# Tuning a nanobody against a Streptomyces STAS domain protein

The target is a STAS domain-containing protein from Streptomyces, possibly just one domain of it. The site combines strands near its N-terminus with a neighboring helix and loop.

Target sequence: MLQLIGRRDDLVIAALEGEVDFSTSERVRAAGELLLADCRCLVLDTASLTFIDSSGITALLTLWHRLHQQQGALVLAIPDAALRQRMRYLGLDNILCVTTTLHDALAQAQVLTTAPRPRLLQGEAGPT

The binder, a 126-residue nanobody, starts as: QVQLQESGGGLVQAGGSLRLSCAASGNISSILAYGWYRQAPGKERELVASILSVGGTNYADSVKGRFTISRDNAKNTVYLQMNSLKPEDTAVYYCAAAPRVILDGDRVTFTDGTYWGQGTQVTVSS

Predicted complex (target, then binder):
Amino acid sequence: MLQLIGRRDDLVIAALEGEVDFSTSERVRAAGELLLADCRCLVLDTASLTFIDSSGITALLTLWHRLHQQQGALVLAIPDAALRQRMRYLGLDNILCVTTTLHDALAQAQVLTTAPRPRLLQGEAGPT
Amino acid sequence: QVQLQESGGGLVQAGGSLRLSCAASGNISSILAYGWYRQAPGKERELVASILSVGGTNYADSVKGRFTISRDNAKNTVYLQMNSLKPEDTAVYYCAAAPRVILDGDRVTFTDGTYWGQGTQVTVSS
Repeated sequence: MLQLIGRRDDLVIAALEGEVDFSTSERVRAAGELLLADCRCLVLDTASLTFIDSSGITALLTLWHRLHQQQGALVLAIPDAALRQRMRYLGLDNILCVTTTLHDALAQAQVLTTAPRPRLLQGEAGPT
Repeated sequence: QVQLQESGGGLVQAGGSLRLSCAASGNISSILAYGWYRQAPGKERELVASILSVGGTNYADSVKGRFTISRDNAKNTVYLQMNSLKPEDTAVYYCAAAPRVILDGDRVTFTDGTYWGQGTQVTVSS
């Protein structure tokens, strides 16, 4: 499940907690979409995440895709080294911004939300 | 500290309308959700409506289509517009403000650390 724990302008901070699997992932996705209406960057703290499977990862990628379509970002704070390695294994660290700590995720999100978006960059995609 | 002041309660005939207000003051920058709870005599307090700082709203099934929660950020005030009122809507209505909420699908849960108003009585006569 998600816990809404902070907001700074268009930066939204939530905790992803417990098990995220085929029985819970749709509820997590739906809860996450409620956070995106006025969101440039969503930061997910995974410190209390106890389990995630392919259904859970798909839910996160759906949220990432929704943010990407509105020129936003998803940043994951993943203190669990095994989960970070699994994200790398799946090539998802090239798509999602992954950090070890919430502090680093917030710093990264601040950079992403304060960067200007000149009209000239509309013809060249920003970093992917 | 957060203080909540409810107003707008009263006596109204069934089918009528009423608008509750909740003025928030104090250290409100940390508040991530507001809600309206109600408690009828002999019943448990129940969440009627909630609004997230990010804009999402949720309603109890018993009030969907009849009640609307909204927020005026300039006034730091949350409203509950109650239309098509029924005798079973009779209760004390409480404003709540939370620095954290749990989201599970469309279900919102206010957690420990929630601030409460004093309540305002709504009475719907038949």

Residues are numbered sequentially along each chain, without an antibody scheme. All structures and binding changes here are computed predictions, not measurements.

At the start, the binder's CDR1 loop rests on the target's first strand, CDR2 reaches Arg7, Val12 and Leu35, and CDR3 pairs with that strand and extends to the helix. Each mutant is made from, and compared with, the best design so far, called the template.

1. True or false: the L103V mutant and the template bind about equally? False; the mutant is predicted to bind worse. In CDR3, Leu103 makes a backbone hydrogen bond with target Leu2 and leans on Ala31 and Leu35 in the helix. The shorter valine keeps the bond and Ala31 but loses Leu35, while binder Val54 loses target Val12. Thinner hydrophobic packing is the likely cost, and the template stays.

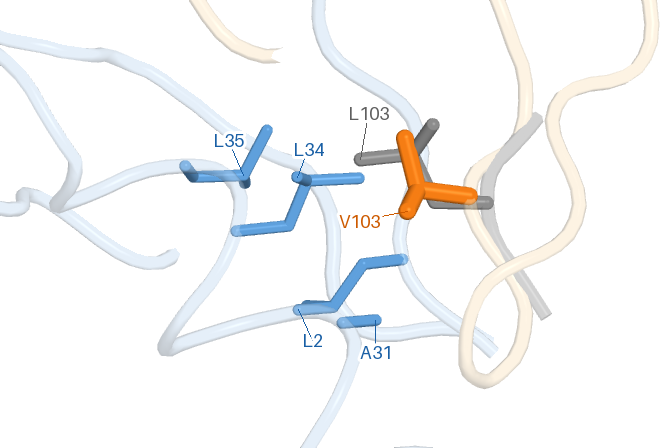
L103V, with the old side chain in gray, the new in orange, and target Leu2, Ala31, Leu34 and Leu35 in blue. Only one of the repeated predictions is pictured each time, with dashes for its possible hydrogen bonds; some don't hold up in repeat predictions, and the text doesn't count them.

2. What happens when the binder carries R100K and I102Y? Predicted binding stays about level, so neither swap is kept. In CDR3, Arg100 hydrogen-bonds to target Gln3, which lysine only grazes. Tyr102 preserves isoleucine's contact with target Met1 and forms its own hydrogen bond to Gln3, so loss and gain may cancel.

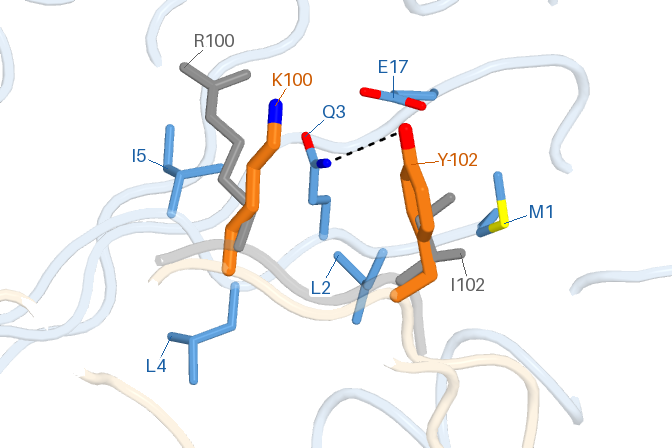
R100K and I102Y beside target Met1, Gln3 and their neighbors.

3. Is V54T with L103V harmful to binding? No; the pair is predicted to help, and this mutant becomes the template. In CDR2, Val54 sits against target Arg7, Val12 and Leu35. Threonine is similar in size but carries a hydroxyl, which hydrogen-bonds to the backbone of Leu35. It also nestles among target Leu4, Arg7, Val12 and Cys39, and its backbone bonds with that of Asp38. Elsewhere, binder Leu52 gains target Leu35, and binder Asp104 gains target Met1. Since L103V alone does worse, the credit probably belongs to Thr54.

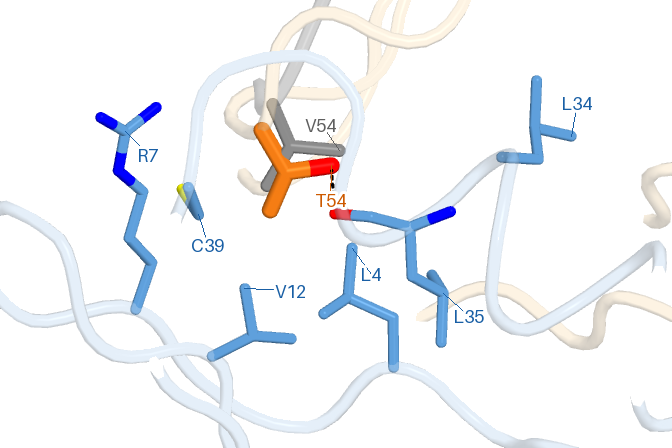
V54T among target Leu4, Arg7, Val12, Leu35 and Cys39.

4. Do S53G and T54S compromise binding? Yes, modelled binding weakens, and both are dropped. Gly53 retains serine's backbone hydrogen bond to target Arg7. Ser54 still bonds to target Leu35, but lacks threonine's methyl group and loses its packing and its bond with target Asp38. A hydroxyl alone may be insufficient here, though glycine's flexibility could also hurt.

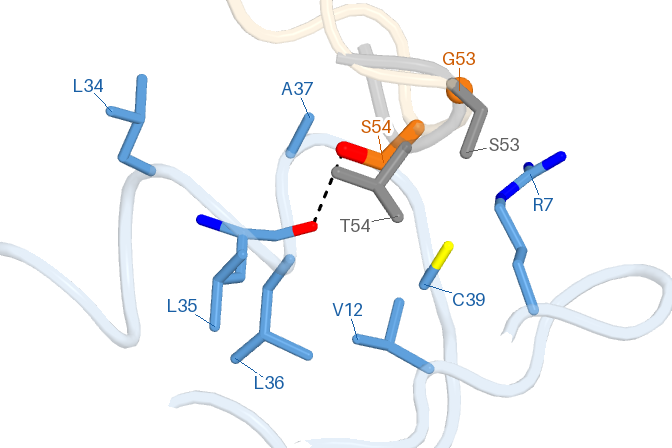
S53G and T54S near target Arg7, Val12 and Leu35.

5. Is it true that a mutant with L52F and T54V binds about as well as the template? No; it is predicted to bind far worse. Phe52 touches the same target residues as leucine: Leu4, Leu34 and Leu35. Val54 gives up the hydrogen bonds to target Leu35 and Asp38, and CDR3 loses packing against target Leu4 and Ile5. The missing hydroxyl and the bulkier ring are both plausible causes, and neither swap is kept.

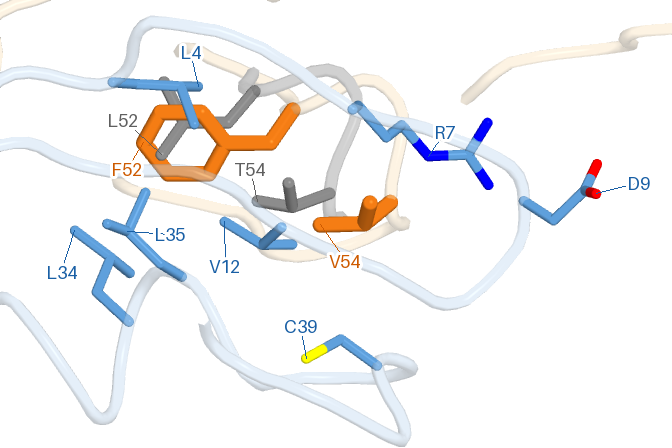
L52F and T54V with target Leu4, Arg7, Val12, Leu34 and Leu35.

6. How does binding respond to S53N and T109I? It is predicted to improve, and both swaps join the template. Asn53 makes the same backbone hydrogen bond to target Arg7 as serine, and CDR3 position 109 has no lasting target contact before or after. Binder Leu32 and Arg100 even lose contact with target Gly6 and Ile5, respectively. The contacts do not explain the gain or show which swap supplies it.

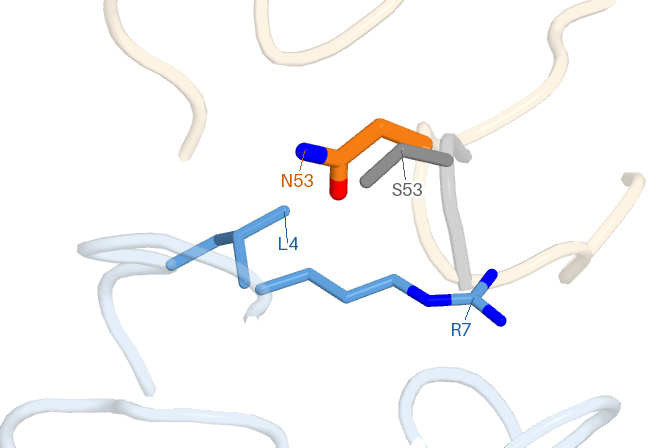
S53N next to target Leu4 and Arg7.

7. Is L32F detrimental? Yes, severely so in the prediction, and leucine stays. In CDR1, Leu32 lies against Leu4 and Ile5 of the target strand. Phenylalanine keeps both and adds Gly6, so lost contacts are not the explanation. Its broad, rigid ring may simply fit this surface poorly.

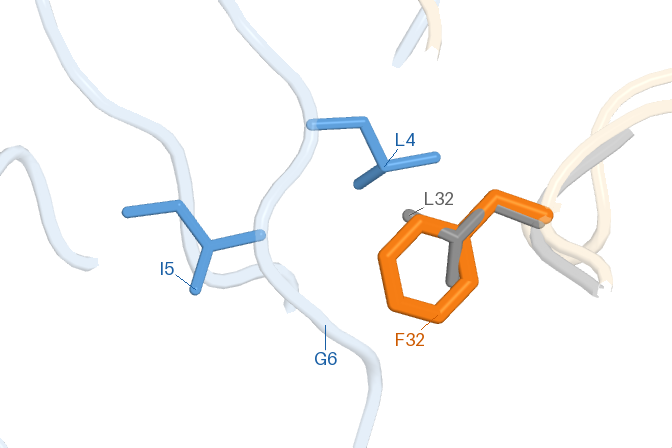
L32F against target Leu4, Ile5 and Gly6.

8. Does pairing L32F with G105L weaken binding? Yes, computed binding is far worse, and the pair is discarded. In the template, Leu32 meets the target strand, while Gly105 in CDR3 makes backbone hydrogen bonds with target Arg27 and Ala31. The mutant cannot be placed reliably on the target, so its contacts are unknown. L32F is already damaging alone, which leaves the share of G105L unclear.

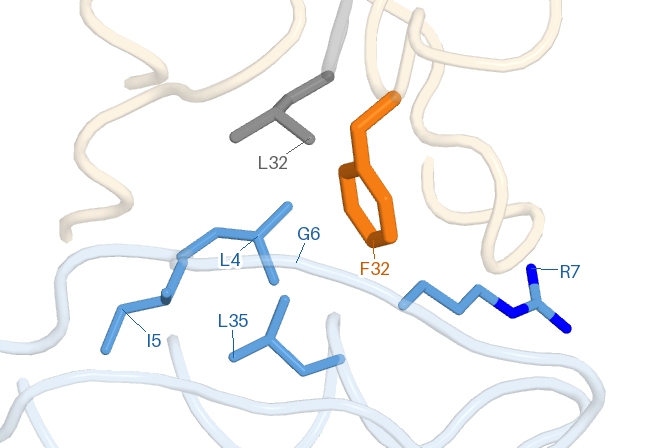
L32F with target Leu4 through Arg7, and Leu35.

9. True or false: G55R with P99S leaves binding about unchanged? False; predicted binding falls sharply, and the template stands. In CDR2, Gly55 only brushes target Arg7, Ala37 and Asp38. Arginine forms a salt bridge with Asp38 but also brings its positive charge close to Arg7. Binder position 99 has no steady contact either way. Charge repulsion could be responsible, as could altered loop shapes after replacing a glycine and a proline.

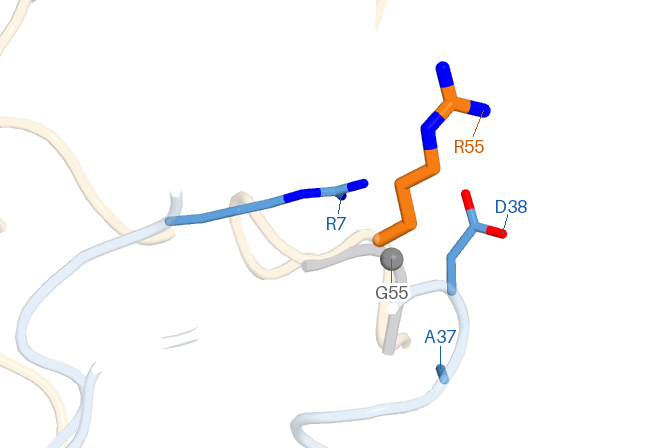
G55R near target Arg7, Ala37 and Asp38.

10. What do T54Y and G55W do to binding? It is predicted to deteriorate greatly, so neither is adopted. Template Thr54 tucks against target Leu4, Arg7 and Val12 and bonds to the backbone at Leu35 and Asp38, with little Gly55 alongside. No trustworthy bound arrangement emerges for the mutant. Two large aromatic side chains may be more than this corner can hold.

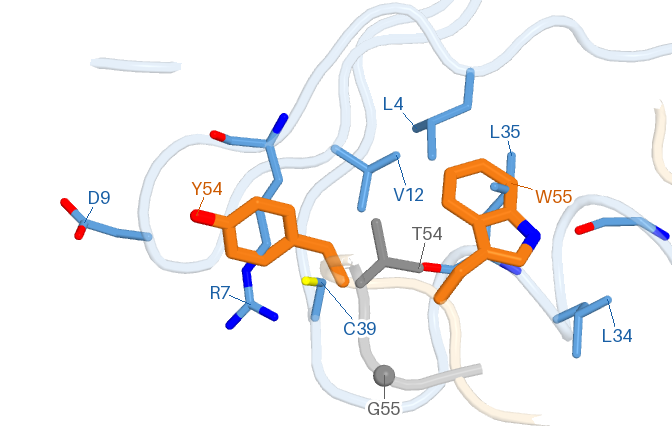
T54Y and G55W overlaid on the template's pose, with target Leu4, Arg7, Val12 and Leu35.

11. Does G105Y hurt binding? Yes, the predicted loss is large, and glycine remains. Tyr105 retains the backbone hydrogen bonds with target Arg27 and Ala31 and adds packing against Arg27 and Ala30. That looks favorable, so the cause may be less visible: glycine can adopt backbone angles that strain other residues, and CDR3 may need them to approach the helix.

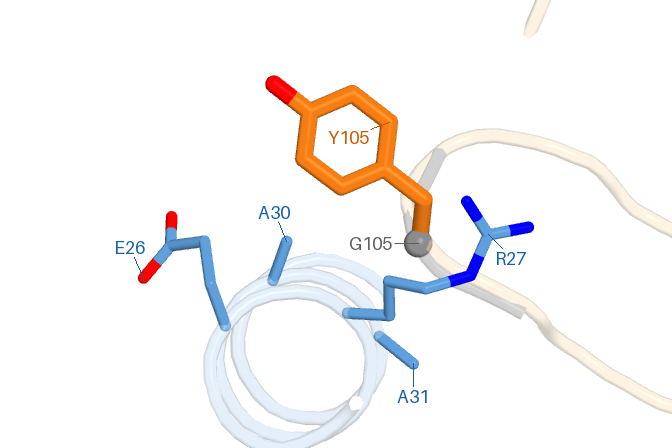
G105Y beside target Glu26, Arg27, Ala30 and Ala31.

12. Is binding compromised by R100K and V103T? Yes, it is expected to weaken, and the template is unchanged. Binder position 100 only skims target Gln3 with either side chain. Thr103 keeps valine's backbone bond with target Leu2, adds a side-chain bond there, and shifts its packing from Ala31 and Leu34 to Ala31 and Leu35. A hydroxyl may be unwelcome on this greasy patch, although lysine's part cannot be separated.

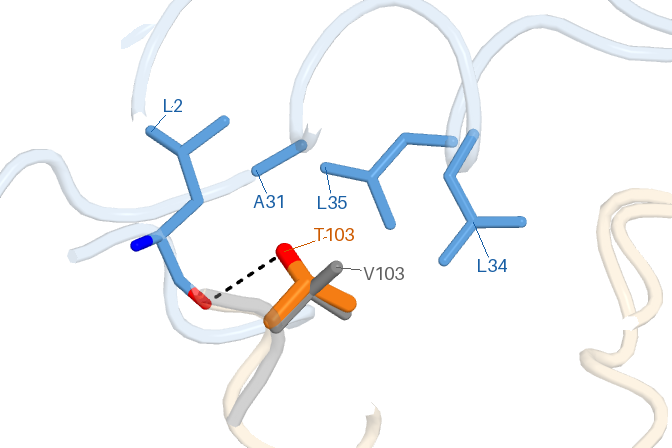
V103T with target Leu2, Ala31, Leu34 and Leu35.

13. Do the N58S mutant and the template bind about equally? No; the mutant is predicted to bind better and becomes the template. In CDR2, both asparagine and the smaller serine make only glancing contact with target Leu34. The gain belongs to this swap, but the contacts offer no reason for it.

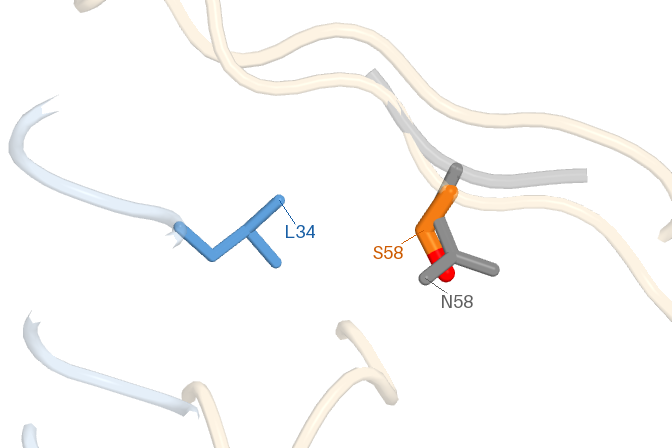
N58S near target Leu34.

14. What becomes of binding with G55F and D104Y? The prediction is a steep decline, and both are set aside. Tyr104 touches target Met1 and Arg27 but cannot make aspartate's salt bridge to Arg27. Phe55 presses on target Ala37 and Asp38, which glycine hardly reaches, and makes a backbone bond to Asp38. Nearby, binder Asn53 loses its bond to target Arg7, and binder Thr54 loses some packing. Either the missing charge or the disturbed CDR2 could account for the drop.

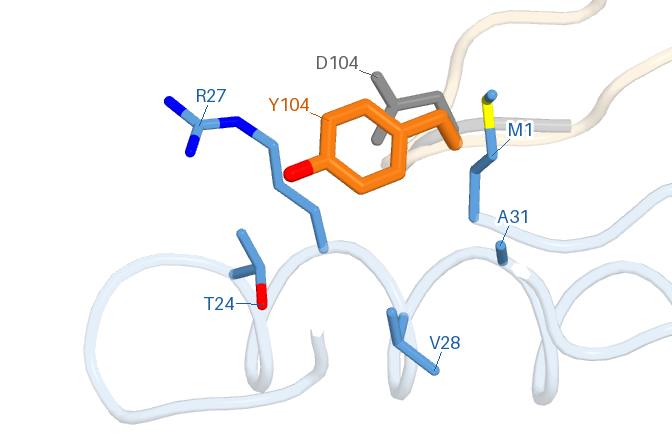
D104Y among target Met1, Thr24, Arg27, Val28 and Ala31.

15. Are V103F and D104N damaging? Yes, modelled binding is worse, so neither carries forward. Phe103 reaches target Leu4 but loses valine's contact with Leu35 and its backbone bond with Leu2. Neutral Asn104 forfeits the salt bridge to target Arg27, and binder Thr54 loses its bond to target Leu35 while gaining one to Leu34. Extra bulk and lost charge may both contribute.

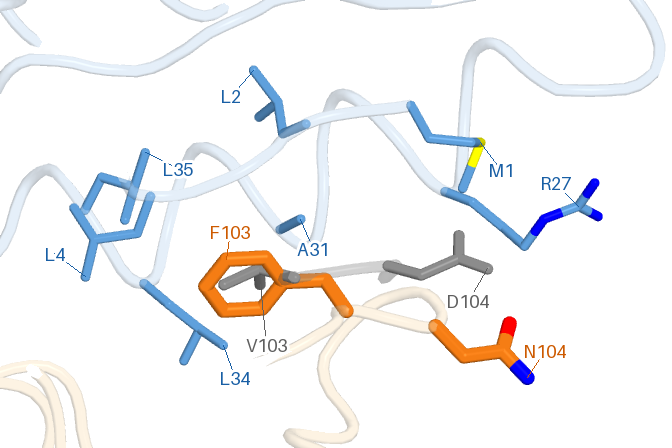
V103F and D104N with target Leu2, Leu4, Arg27, Ala31 and Leu35.

16. Do T54F and V101L undermine binding? Yes, by a wide predicted margin, and the template holds. Leu101 matches valine's packing and backbone bond with target Leu4. Phe54 still contacts target Leu4, Arg7 and Val12 and gains a backbone bond to Arg7, but threonine's bonds to Leu35 and Asp38 disappear. Binder Asn53 also loses its bond to Arg7. The ring at 54 is the likelier culprit, though it is not tested alone.

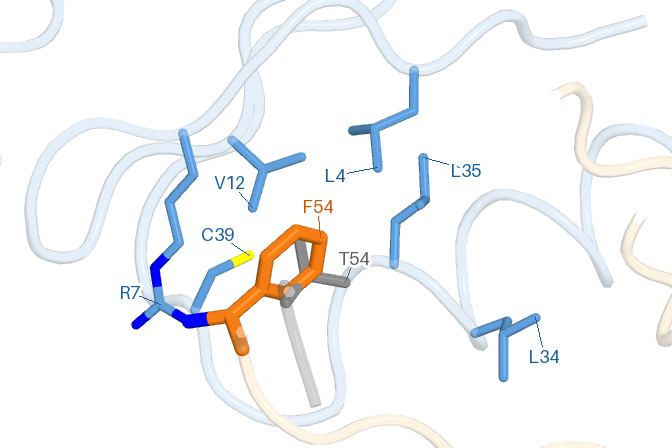
T54F among target Leu4, Arg7, Val12 and Leu35.

17. True or false: a mutant with L32M and L52I roughly matches the template? False; its predicted binding is worse, and both leucines stay. Met32 keeps target Leu4 but trades Ile5 for Gly6, while Ile52 meets target Leu34 and Leu35 just as leucine does. Both swaps remain hydrophobic, suggesting that shape matters at one or both positions.

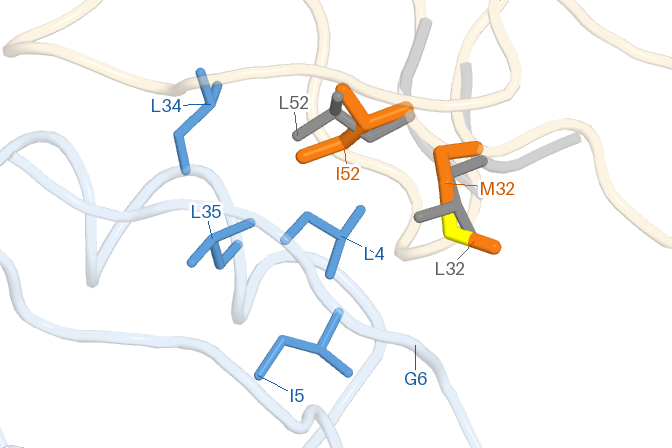
L32M and L52I with target Leu4, Ile5, Gly6, Leu34 and Leu35.

18. What happens to binding with N53Q and G105T? It is predicted to worsen greatly, and neither swap is retained. Gln53 preserves the backbone bond to target Arg7, and Thr105 those with target Arg27 and Ala31. Binder Arg100 regains its bond to target Gln3, while binder Asp104 loses target Met1. These small shifts hardly explain the decline. A need for glycine at 105 would fit, but Gln53 may contribute.

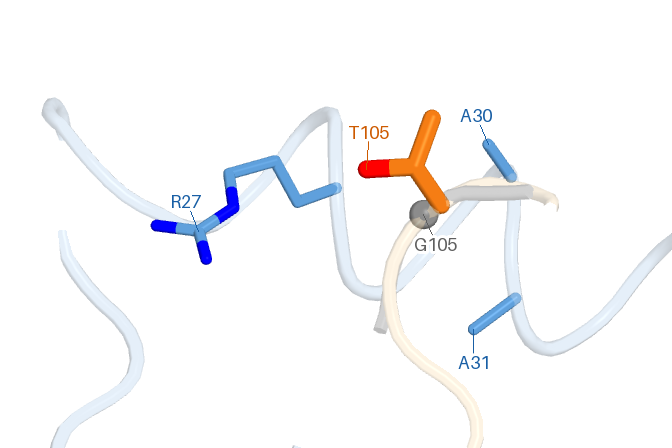
G105T beside target Arg27, Ala30 and Ala31.

The best design overall is mutant 13, which carries S53N, V54T, N58S, L103V and T109I. It is predicted to bind far better than the starting nanobody, and its interface is modelled with confidence.

Final sequence: QVQLQESGGGLVQAGGSLRLSCAASGNISSILAYGWYRQAPGKERELVASILNTGGTSYADSVKGRFTISRDNAKNTVYLQMNSLKPEDTAVYYCAAAPRVIVDGDRVIFTDGTYWGQGTQVTVSS

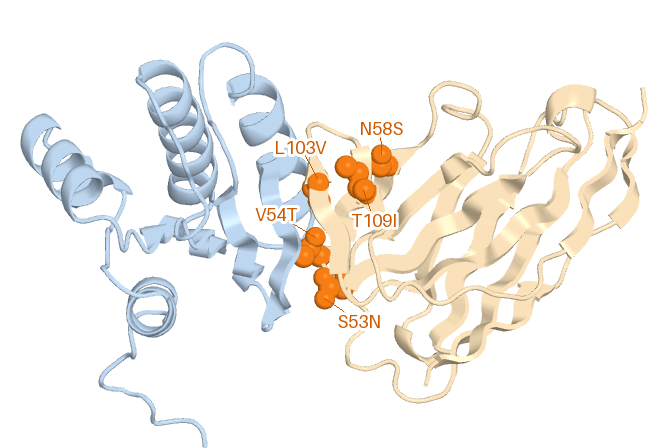
The final complex, with the target in pale blue, the binder in pale orange and the side chains changed from the start as orange spheres.

So what does this target want from a binder? In CDR2, the predictions favor threonine at 54, compact enough to sit against target Leu4, Arg7 and Val12 while offering a hydroxyl to the backbone of Leu35. Binder Leu32 and Leu52 supply hydrophobic contact with the strand and helix. Ser58 is favored too, as is Asn53 together with Ile109, for reasons the contacts do not reveal.

In CDR3, the favored design pairs the backbones of Val101 and Val103 with target Leu4 and Leu2, and rests Ile102 on target Met1. Binder position 103 appears to suit an aliphatic side chain, though valine is never shown to beat leucine. Next come a negative charge at 104, facing target Arg27, and glycine at 105 against the helix.

The predictions argue against phenylalanine at binder position 32 and tyrosine at 105. Less directly, because the evidence comes from paired swaps, they discourage bulk at 54 or 55, a polar or aromatic residue at 103, and loss of the charge at 104. Overall, they favor compact side chains that preserve the hydrogen bonds to the target's backbone.